Researcher: This site poses a charge problem. The target face is crowded with acids (E10, E16, D17, E18, D39, E43, D44), yet greasy residues such as I6, V8, I15, V19 and V32 sit among them. A binder has to satisfy the negative charge and still cover the hydrophobic patches. The target is a DUF6894 domain-containing protein from Alphaproteobacteria, and the binder is an antibody Fv, with each chain numbered sequentially.

Target sequence: MPKYFIDVAEGTHFIEDEVGTILPDRESGRQVALQSLSDMIKEDLPTGENQTFIATVRDEQGEESYCAKITLSARSSTPLA

Starting antibody, the first baseline: VH: DVQLQESGPGLVKPSQSLSLTCTVTGYDITSYGYYNWIRQFPGNKLEWMGYISFAGQTEYNPSLKSRISITRDTSKNQFFLQLNSVTTEDTATYYCAIKLFGREYWGQGTLVTVSA VL: DIVLTQSPTIMSVSPGEKVTLTCSASSSGNSNYFYWYQQKPGSSPKVWIYSASNLASGVPARFSGSGSGTSYSLTISSMEAEDAASYFCLQYKDDSYTFGGGTKLELK

Predicted complex (target, then binder):
Amino acid sequence: MPKYFIDVAEGTHFIEDEVGTILPDRESGRQVALQSLSDMIKEDLPTGENQTFIATVRDEQGEESYCAKITLSARSSTPLA
Amino acid sequence: DVQLQESGPGLVKPSQSLSLTCTVTGYDITSYGYYNWIRQFPGNKLEWMGYISFAGQTEYNPSLKSRISITRDTSKNQFFLQLNSVTTEDTATYYCAIKLFGREYWGQGTLVTVSA
Amino acid sequence: DIVLTQSPTIMSVSPGEKVTLTCSASSSGNSNYFYWYQQKPGSSPKVWIYSASNLASGVPARFSGSGSGTSYSLTISSMEAEDAASYFCLQYKDDSYTFGGGTKLELK
């Protein structure tokens, strides 16, 4: 069974998976990446109005098999000062 | 709100096994992450003991590999440490911790004393 | 087999002074897998810097991290009372994590 690495990015901050995990197939890697994005947003609410969250599945050869991106675009109804 | 709580006996006799439980709330232990045991000796030195991954795979500190086991029960959302053949040198505060997306969640720690 | 050495074991610093803590490795590692932890008495360690130079969430901007290979530093641009704590480096290499011995940073 292949080994997969789940790298994540939040804005300009990139976190490379140093360990990696053996998963049965590419579909398992895809599901882990999507769940990771959901958990990342739940745990770390963005401080700005535009934010990007990326999860990337990488194999042992360093090749990307899946990439998912969530973009937050928000604005406030600004009161007049 | 991810929380971790260590539990188990605070006193263990030499040559016996040390067994600890980490109970995790607010995060499913089958979700992405690495579920670690770390201990801190008198004198404050830290030692990584090992992990079990979200997929159930383990890695151990080579210095402990002959006597350590890390397992889990996903239905109770718990993971476990067993350290066999303990000596007084295994007296330490034991922490469980999750490494997750550049974030870490640690338990409060539990002191285990190995004494006759 | 990697050994991380932190010196000195205790450092006393006056408020407002620049602080540099060092961590030396016995062999070269990937800086992406290098961490600093802060620990205050009675509390568990907290990740402070990850990937050698990235501040963990909530860490004041006066902290910075640098280094690669066998030599790493944590810098505080201006010492504050709340920064008094023990600091540990950590490296992942060869399928294991290794902590440094720690430096206790005290306010003079």

Modeller: In that baseline, heavy-chain F101 covers V8, S36, D39 and M40, while light-chain tyrosines gather around E16 and E18. Keep in mind that the structures are models, and that every binding effect here rests on a calculated interface score, not on a laboratory test.

Researcher: Start with light-chain Y33 in CDR-L1, which H-bonds to target E16 and packs against E16 and E18. Does Y33R make the antibody bind better?

Modeller: No, it is predicted to bind worse, so the baseline stays. R33 forms a salt bridge with E16 and still packs on E18, but the aromatic ring is gone. Probably the new charge doesn't repay that loss.

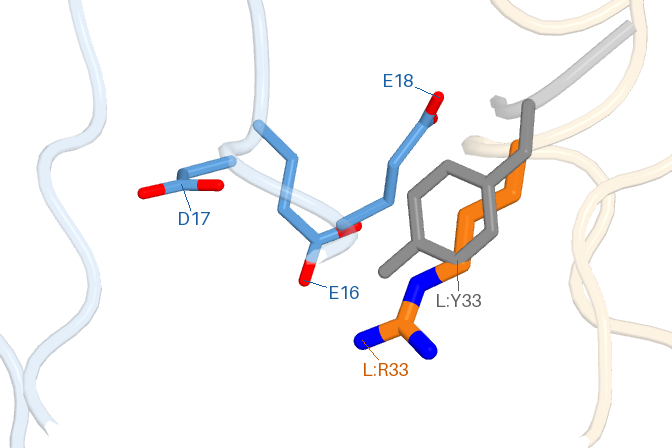
Light-chain Y33R in close-up, with the old side chain gray, the new one orange, and target residues E16, D17 and E18 blue. Each close-up shows one of several predicted models, with close polar atoms joined by dashes; some don't hold up in repeat predictions, and the text doesn't count them.

Researcher: Heavy-chain L100, in CDR-H3, has no steady target contact. What's the binding outcome of L100R?

Modeller: A predicted improvement, and L100R joins the baseline. R100 makes a salt bridge with target E43, and F101 now also reaches I6. Y27 loses its packing on D39, and Y32 and Y34 each lose an H-bond. The likely reason for the gain is a positive charge meeting an acid where leucine offered nothing.

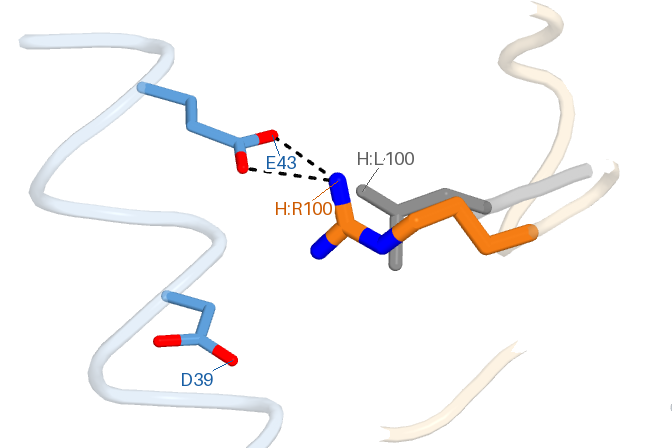
Heavy-chain L100R near target residues D39 and E43.

Researcher: Light-chain Y92, in CDR-L3, packs on target E18 and V19. Would Y92V be a step backward?

Modeller: Yes, and a large one: predicted binding worsens greatly, so the mutation is dropped. V92 touches E18 but no longer V19, and neighbouring Y97 loses its H-bond to E18. Heavy-chain Y34 and S53 pick up H-bonds to D17 and T21, without rescuing the mutant. Valine is probably too small to replace the ring.

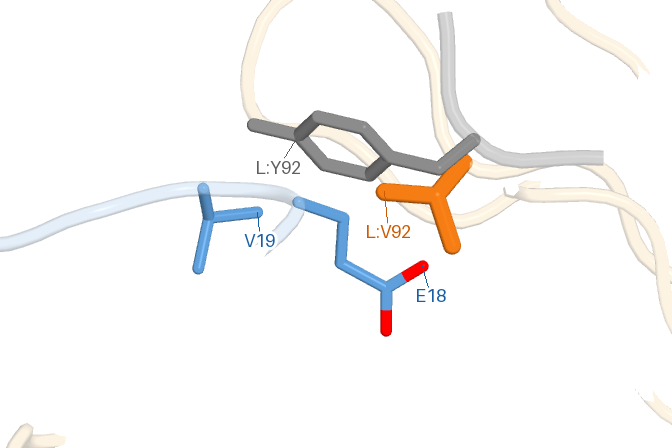
Light-chain Y92V beside target residues E18 and V19.

Researcher: Back to light-chain Y33, with its H-bond to E16 and its packing on E16 and E18. Is the Y33K mutant a stronger binder than the baseline, or a weaker one?

Modeller: A weaker one, by prediction, so the baseline holds. K33 H-bonds to the backbone of E18 and packs there, but gives up E16. As with arginine, a flexible positive chain seems a poor substitute for the ring.

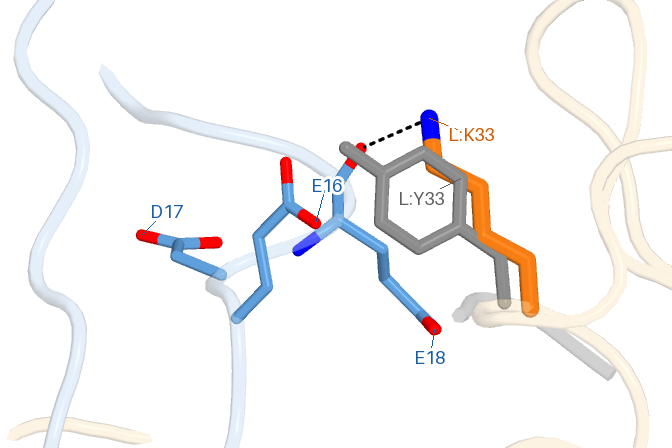
Light-chain Y33K with target residues E16, D17 and E18.

Researcher: Light-chain Y35, also in CDR-L1, H-bonds to and packs on target E18. Does Y35D make the antibody bind better?

Modeller: No, the model expects worse binding, and Y35 stays. D35 sits close to E18 with the same negative charge, so repulsion is the likely cause, along with the lost ring.

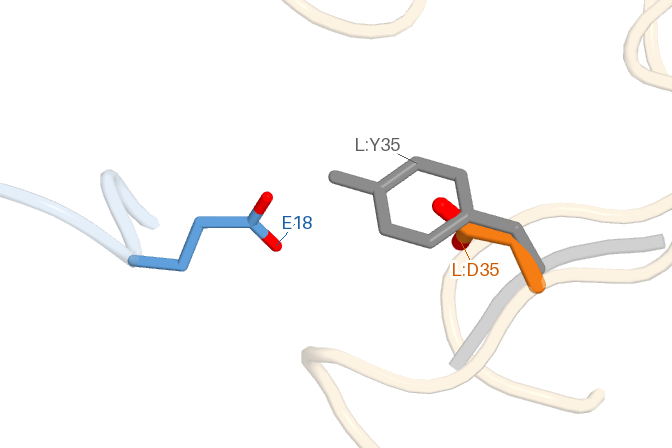
Light-chain Y35D facing target residue E18.

Researcher: Heavy-chain S31, in CDR-H1, has no steady contact with the target. What's the binding outcome of S31R?

Modeller: An improvement in the predictions, so S31R is carried forward alongside L100R. R31 forms a salt bridge with target D39 and packs on Q35. Some H-bonds to D17 and T21 rearrange nearby, and F101 loses I6. Again, the gain plausibly comes from placing positive charge beside an unpaired acid.

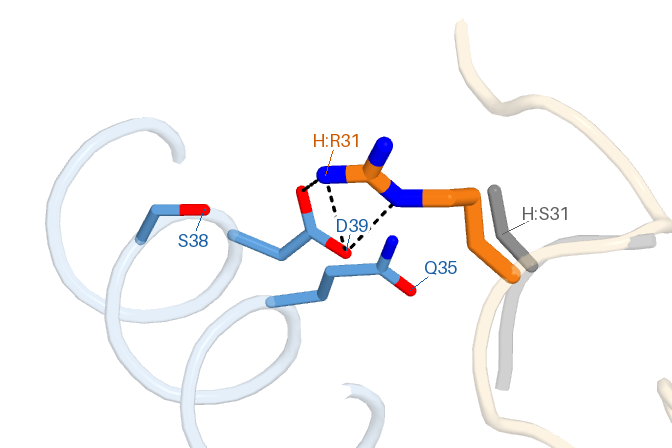
Heavy-chain S31R with target residues Q35, S38 and D39.

Researcher: Light-chain Y33 still holds E16 and packs on E18. Would Y33H be a step backward?

Modeller: No, more like standing still: predicted binding is about the same, and the baseline is kept. H33 retains the H-bond to E16 and the packing on E18, although neighbouring N32 loses its own H-bond to E16. Histidine is also a polar ring, which may be why it is tolerated here.

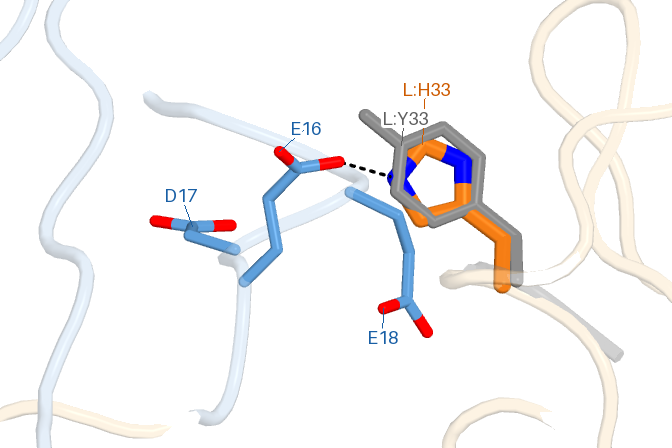
Light-chain Y33H with target residues E16, D17 and E18.

Researcher: Now a double mutant, heavy-chain Y32L + G102F. Y32, in CDR-H1, packs on target I6 and V32 and H-bonds to D17; G102, in CDR-H3, only grazes I15. Stronger than the baseline, or weaker?

Modeller: Weaker, by prediction, so neither mutation is kept. L32 still packs on I6 and V32 but loses the H-bond to D17. F102 spreads over V8, A9, E10, H13, F14 and I15, while Y34 and S53 lose H-bonds. Extra greasy contact evidently doesn't guarantee a gain, and the pair can't be separated.

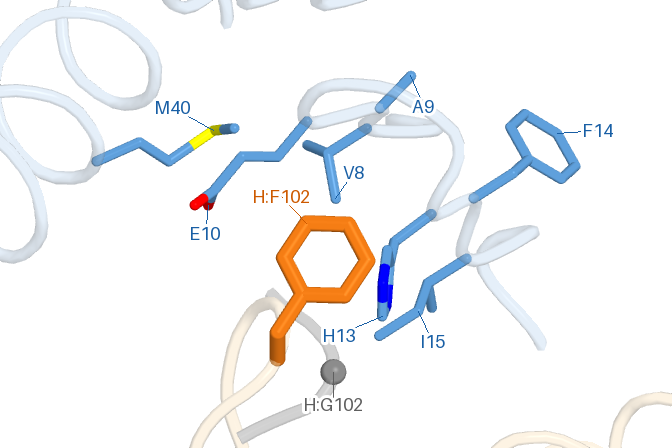
Heavy-chain G102F among target residues V8, A9, E10, H13, F14, I15 and M40.

Researcher: Light-chain N32, in CDR-L1, H-bonds to target E16. Does N32K make the antibody bind better?

Modeller: No, predicted binding stays about the same, and N32 remains. K32 forms a salt bridge with E16, so one polar contact replaces another on the same acid, which may explain the null result.

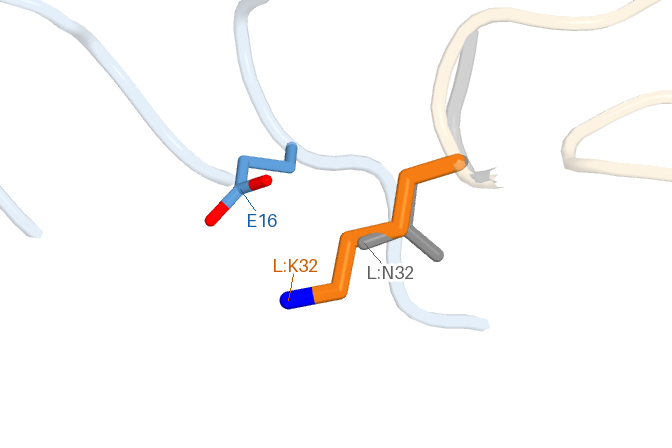
Light-chain N32K beside target residue E16.

Researcher: Heavy-chain G102 comes up alone this time, still just grazing I15. What's the binding outcome of G102R?

Modeller: A predicted reduction, so glycine stays. R102 gains a salt bridge with target E10 and packs on I15, and F101 reaches I6. On paper those are all gains; the contacts don't explain the loss.

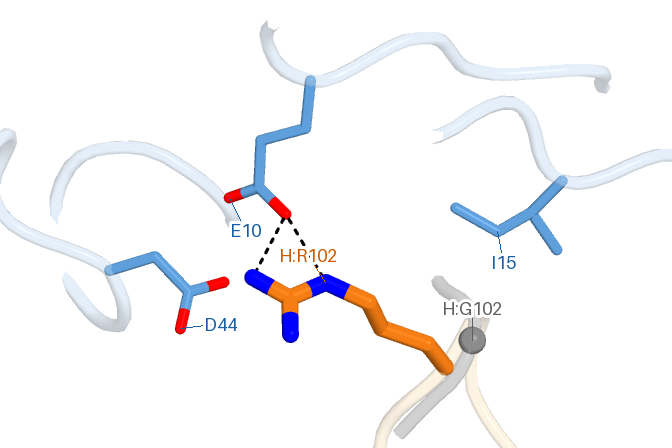
Heavy-chain G102R with target residues E10, I15 and D44.

Researcher: Next, heavy-chain Y32F + Y105M. Y32 packs on target I6 and V32 and H-bonds to D17; Y105, in CDR-H3, H-bonds to and packs on E43. Would this pair be a step backward?

Modeller: No, a step forward in the predictions, and both mutations enter the baseline. F32 keeps I6 and V32 and packs on D17 in place of the H-bond. M105 has no steady contact, but R103 gains packing on M40 and an H-bond to its backbone. That firmer hold by R103 may matter, though nothing here shows which mutation helps.

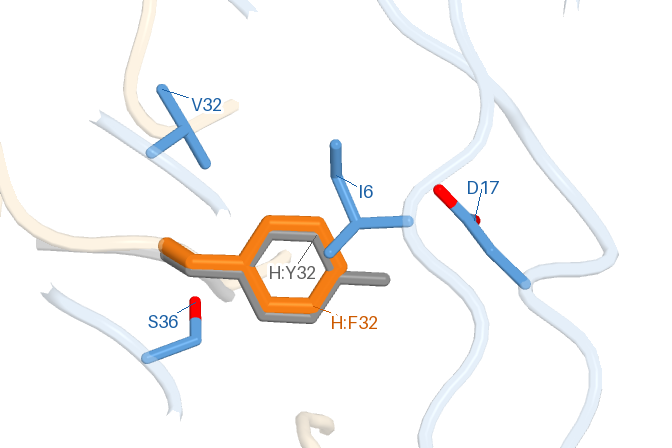
Heavy-chain Y32F with target residues I6, D17, V32 and S36.

Researcher: Then heavy-chain Y27L + R100D. Y27, in CDR-H1, packs on target D39, and R100 holds its salt bridge with E43. Stronger than the baseline, or weaker?

Modeller: Much weaker, by prediction, and the baseline is unchanged. L27 only skims E43, while D100 puts a negative charge close to that same acid. R103 also loses its salt bridge with E10. Charge reversal at 100 is a likely contributor, but the two mutations arrive together.

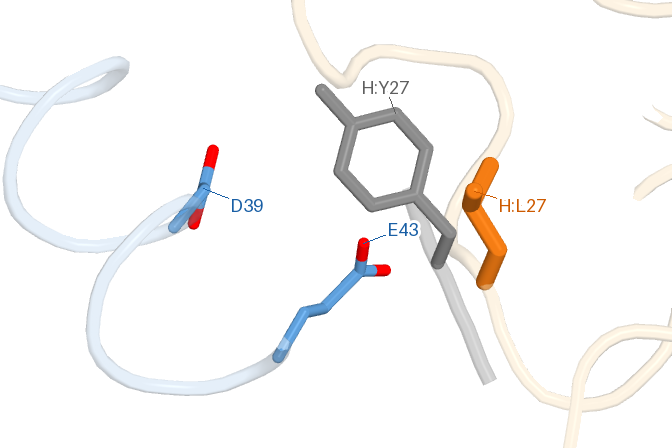
Heavy-chain Y27L near target residues D39 and E43.

Researcher: Another CDR-H3 pair: heavy-chain F101N + R103M. F101 packs on target V8, S36, D39 and M40; R103 has salt bridges with E10, E43 and D44 and also holds M40. Does the pair make the antibody bind better?

Modeller: No, it is predicted to bind worse, so both residues stay. N101 keeps V8 and H-bonds to S36, but M103 scarcely meets E43. Losing a positive charge among three acids probably hurts, as may losing the ring; their shares are unknown.

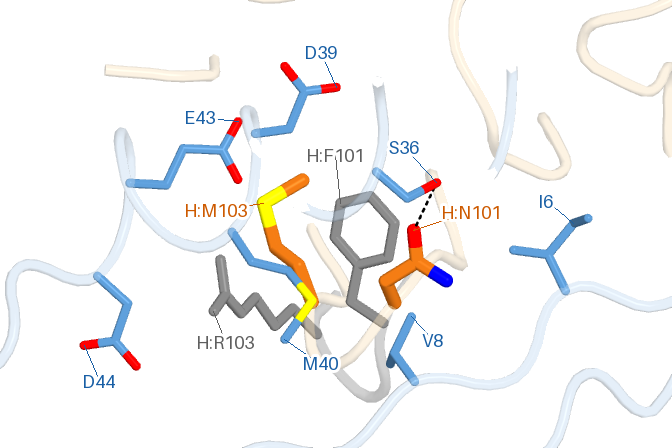
Heavy-chain F101N + R103M with target residues I6, V8, S36, D39, M40, E43 and D44.

Researcher: Light-chain N54, in CDR-L2, has no steady target contact. What's the binding outcome of N54T?

Modeller: No meaningful shift is predicted, and N54 is retained. T54 does pack on target H13, but a small side chain probably adds little there.

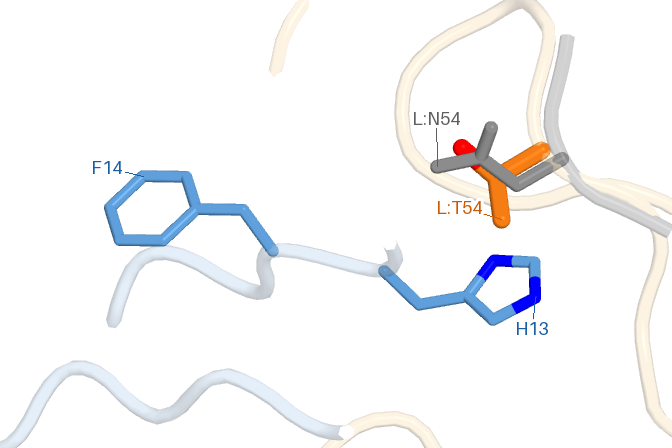
Light-chain N54T near target residues H13 and F14.

Researcher: Now one mutation in each chain: heavy-chain R103F + light-chain Y33E. R103 bridges E10, E43 and D44 and holds M40, while Y33 H-bonds to E16 and packs on E16 and E18. A step backward?

Modeller: Yes, predicted binding worsens by a large margin, and neither is adopted. The model can't place either new side chain reliably, so no new contacts can be claimed. The charge change is unfavourable at both positions, a plausible reason, but the blame can't be divided.

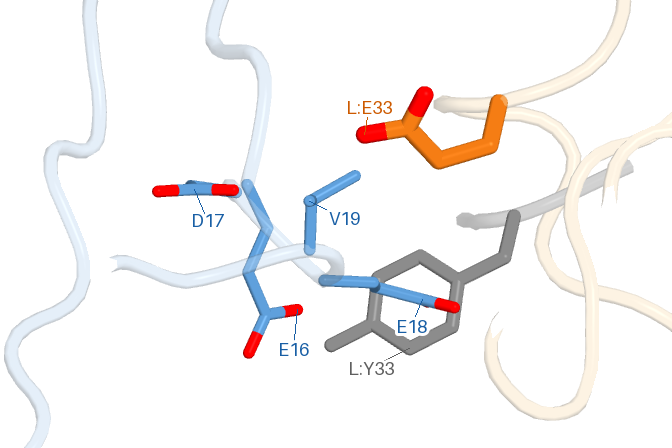
Light-chain Y33E with target residues E16, D17, E18 and V19.

Researcher: Heavy-chain F101 by itself, then, packed on V8, S36, D39 and M40. Is F101I a stronger binder than the baseline, or a weaker one?

Modeller: Weaker, according to the model, so phenylalanine stays. I101 keeps V8 but turns to I15, E16 and D17, leaving S36, D39 and M40. Y27 also loses D39. Isoleucine is hydrophobic too, so the missing aromatic ring is the likelier problem.

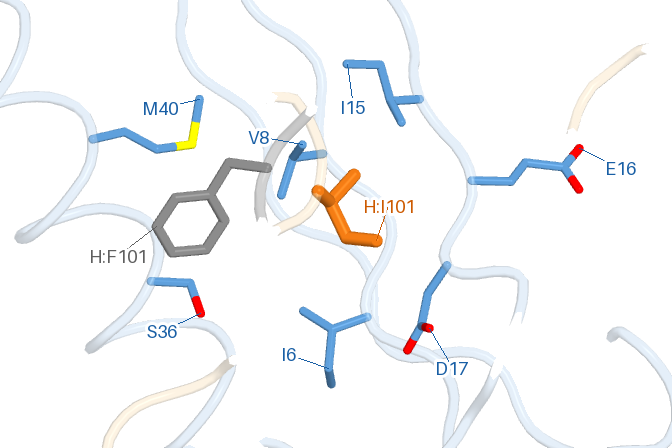
Heavy-chain F101I with target residues I6, V8, I15, E16, D17, S36 and M40.

Researcher: Light-chain S51, in CDR-L2, merely brushes target F14. Does S51V make the antibody bind better?

Modeller: No, predicted binding stays about the same, and the baseline stands. V51 brushes F14 just as lightly, so there is little reason for a change.

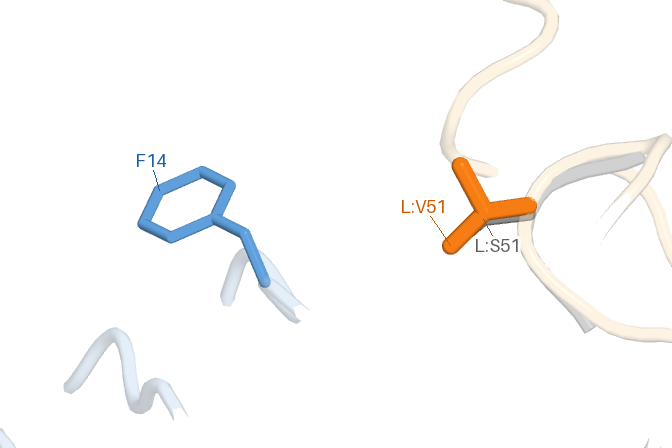
Light-chain S51V near target residue F14.

Researcher: Last, heavy-chain A55D + F101T. A55, in CDR-H2, lies loosely against T21, I22 and L23; F101 has its usual packing on V8, S36, D39 and M40. What's the binding outcome?

Modeller: A predicted reduction, so neither is kept. D55 stays loosely placed near T21 and I22. T101 H-bonds to the backbone of I6 and packs on D7, V8, I15 and E16, but abandons S36, D39 and M40. Losing the ring probably contributes, though A55D isn't isolated.

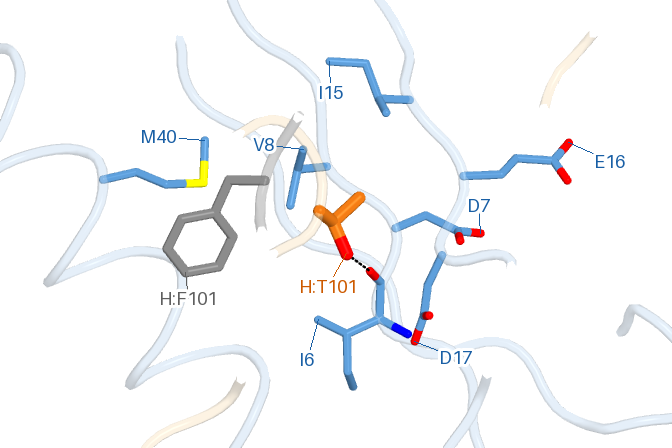
Heavy-chain F101T with target residues I6, D7, V8, I15, E16, D17 and M40.

Researcher: So which design ends up best?

Modeller: The one carrying heavy-chain S31R, Y32F, L100R and Y105M, predicted to bind far better than the starting antibody.

Final antibody: VH: DVQLQESGPGLVKPSQSLSLTCTVTGYDITRFGYYNWIRQFPGNKLEWMGYISFAGQTEYNPSLKSRISITRDTSKNQFFLQLNSVTTEDTATYYCAIKRFGREMWGQGTLVTVSA VL: DIVLTQSPTIMSVSPGEKVTLTCSASSSGNSNYFYWYQQKPGSSPKVWIYSASNLASGVPARFSGSGSGTSYSLTISSMEAEDAASYFCLQYKDDSYTFGGGTKLELK

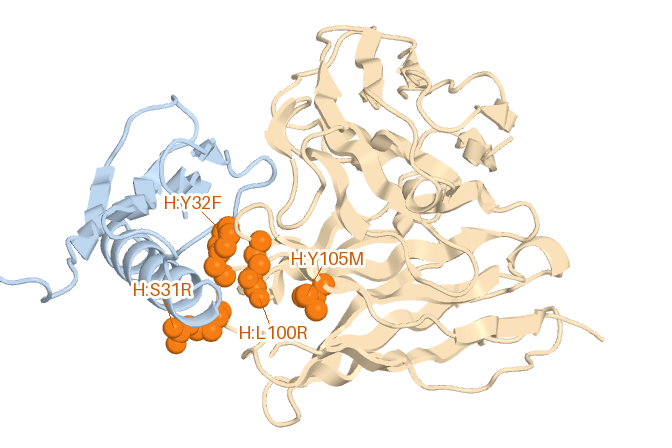
The whole final complex, with the target pale blue, the antibody pale orange, and the side chains that differ from the start shown as orange spheres.

Researcher: What does this target want from a binder?

Modeller: The predictions favor positive charge on the heavy chain where it meets a free acid: R31 at D39 and R100 at E43. R103, among E10, E43 and D44, looks worth keeping, though it is only ever replaced alongside another residue. Charge isn't a universal fix, since arginine at 102 is predicted to hurt and lysine at light-chain 32 changes nothing.

Aromatic rings carry much of the rest. Heavy-chain 101 favors phenylalanine over V8 and M40; isoleucine alone is worse, and asparagine and threonine fare badly in pairs. Light-chain Y92 should keep its ring against E18 and V19. Light-chain 33 favors a polar ring, tyrosine or histidine, that can H-bond to E16, over arginine or lysine. At heavy-chain 32, phenylalanine suits I6 and V32, but its benefit is tied to Y105M.

Avoid placing acids beside the target's own, as D35 does on the light chain. Keep glycine at heavy-chain 102, and expect little from light-chain 51 and 54, at least from the small side chains tried there.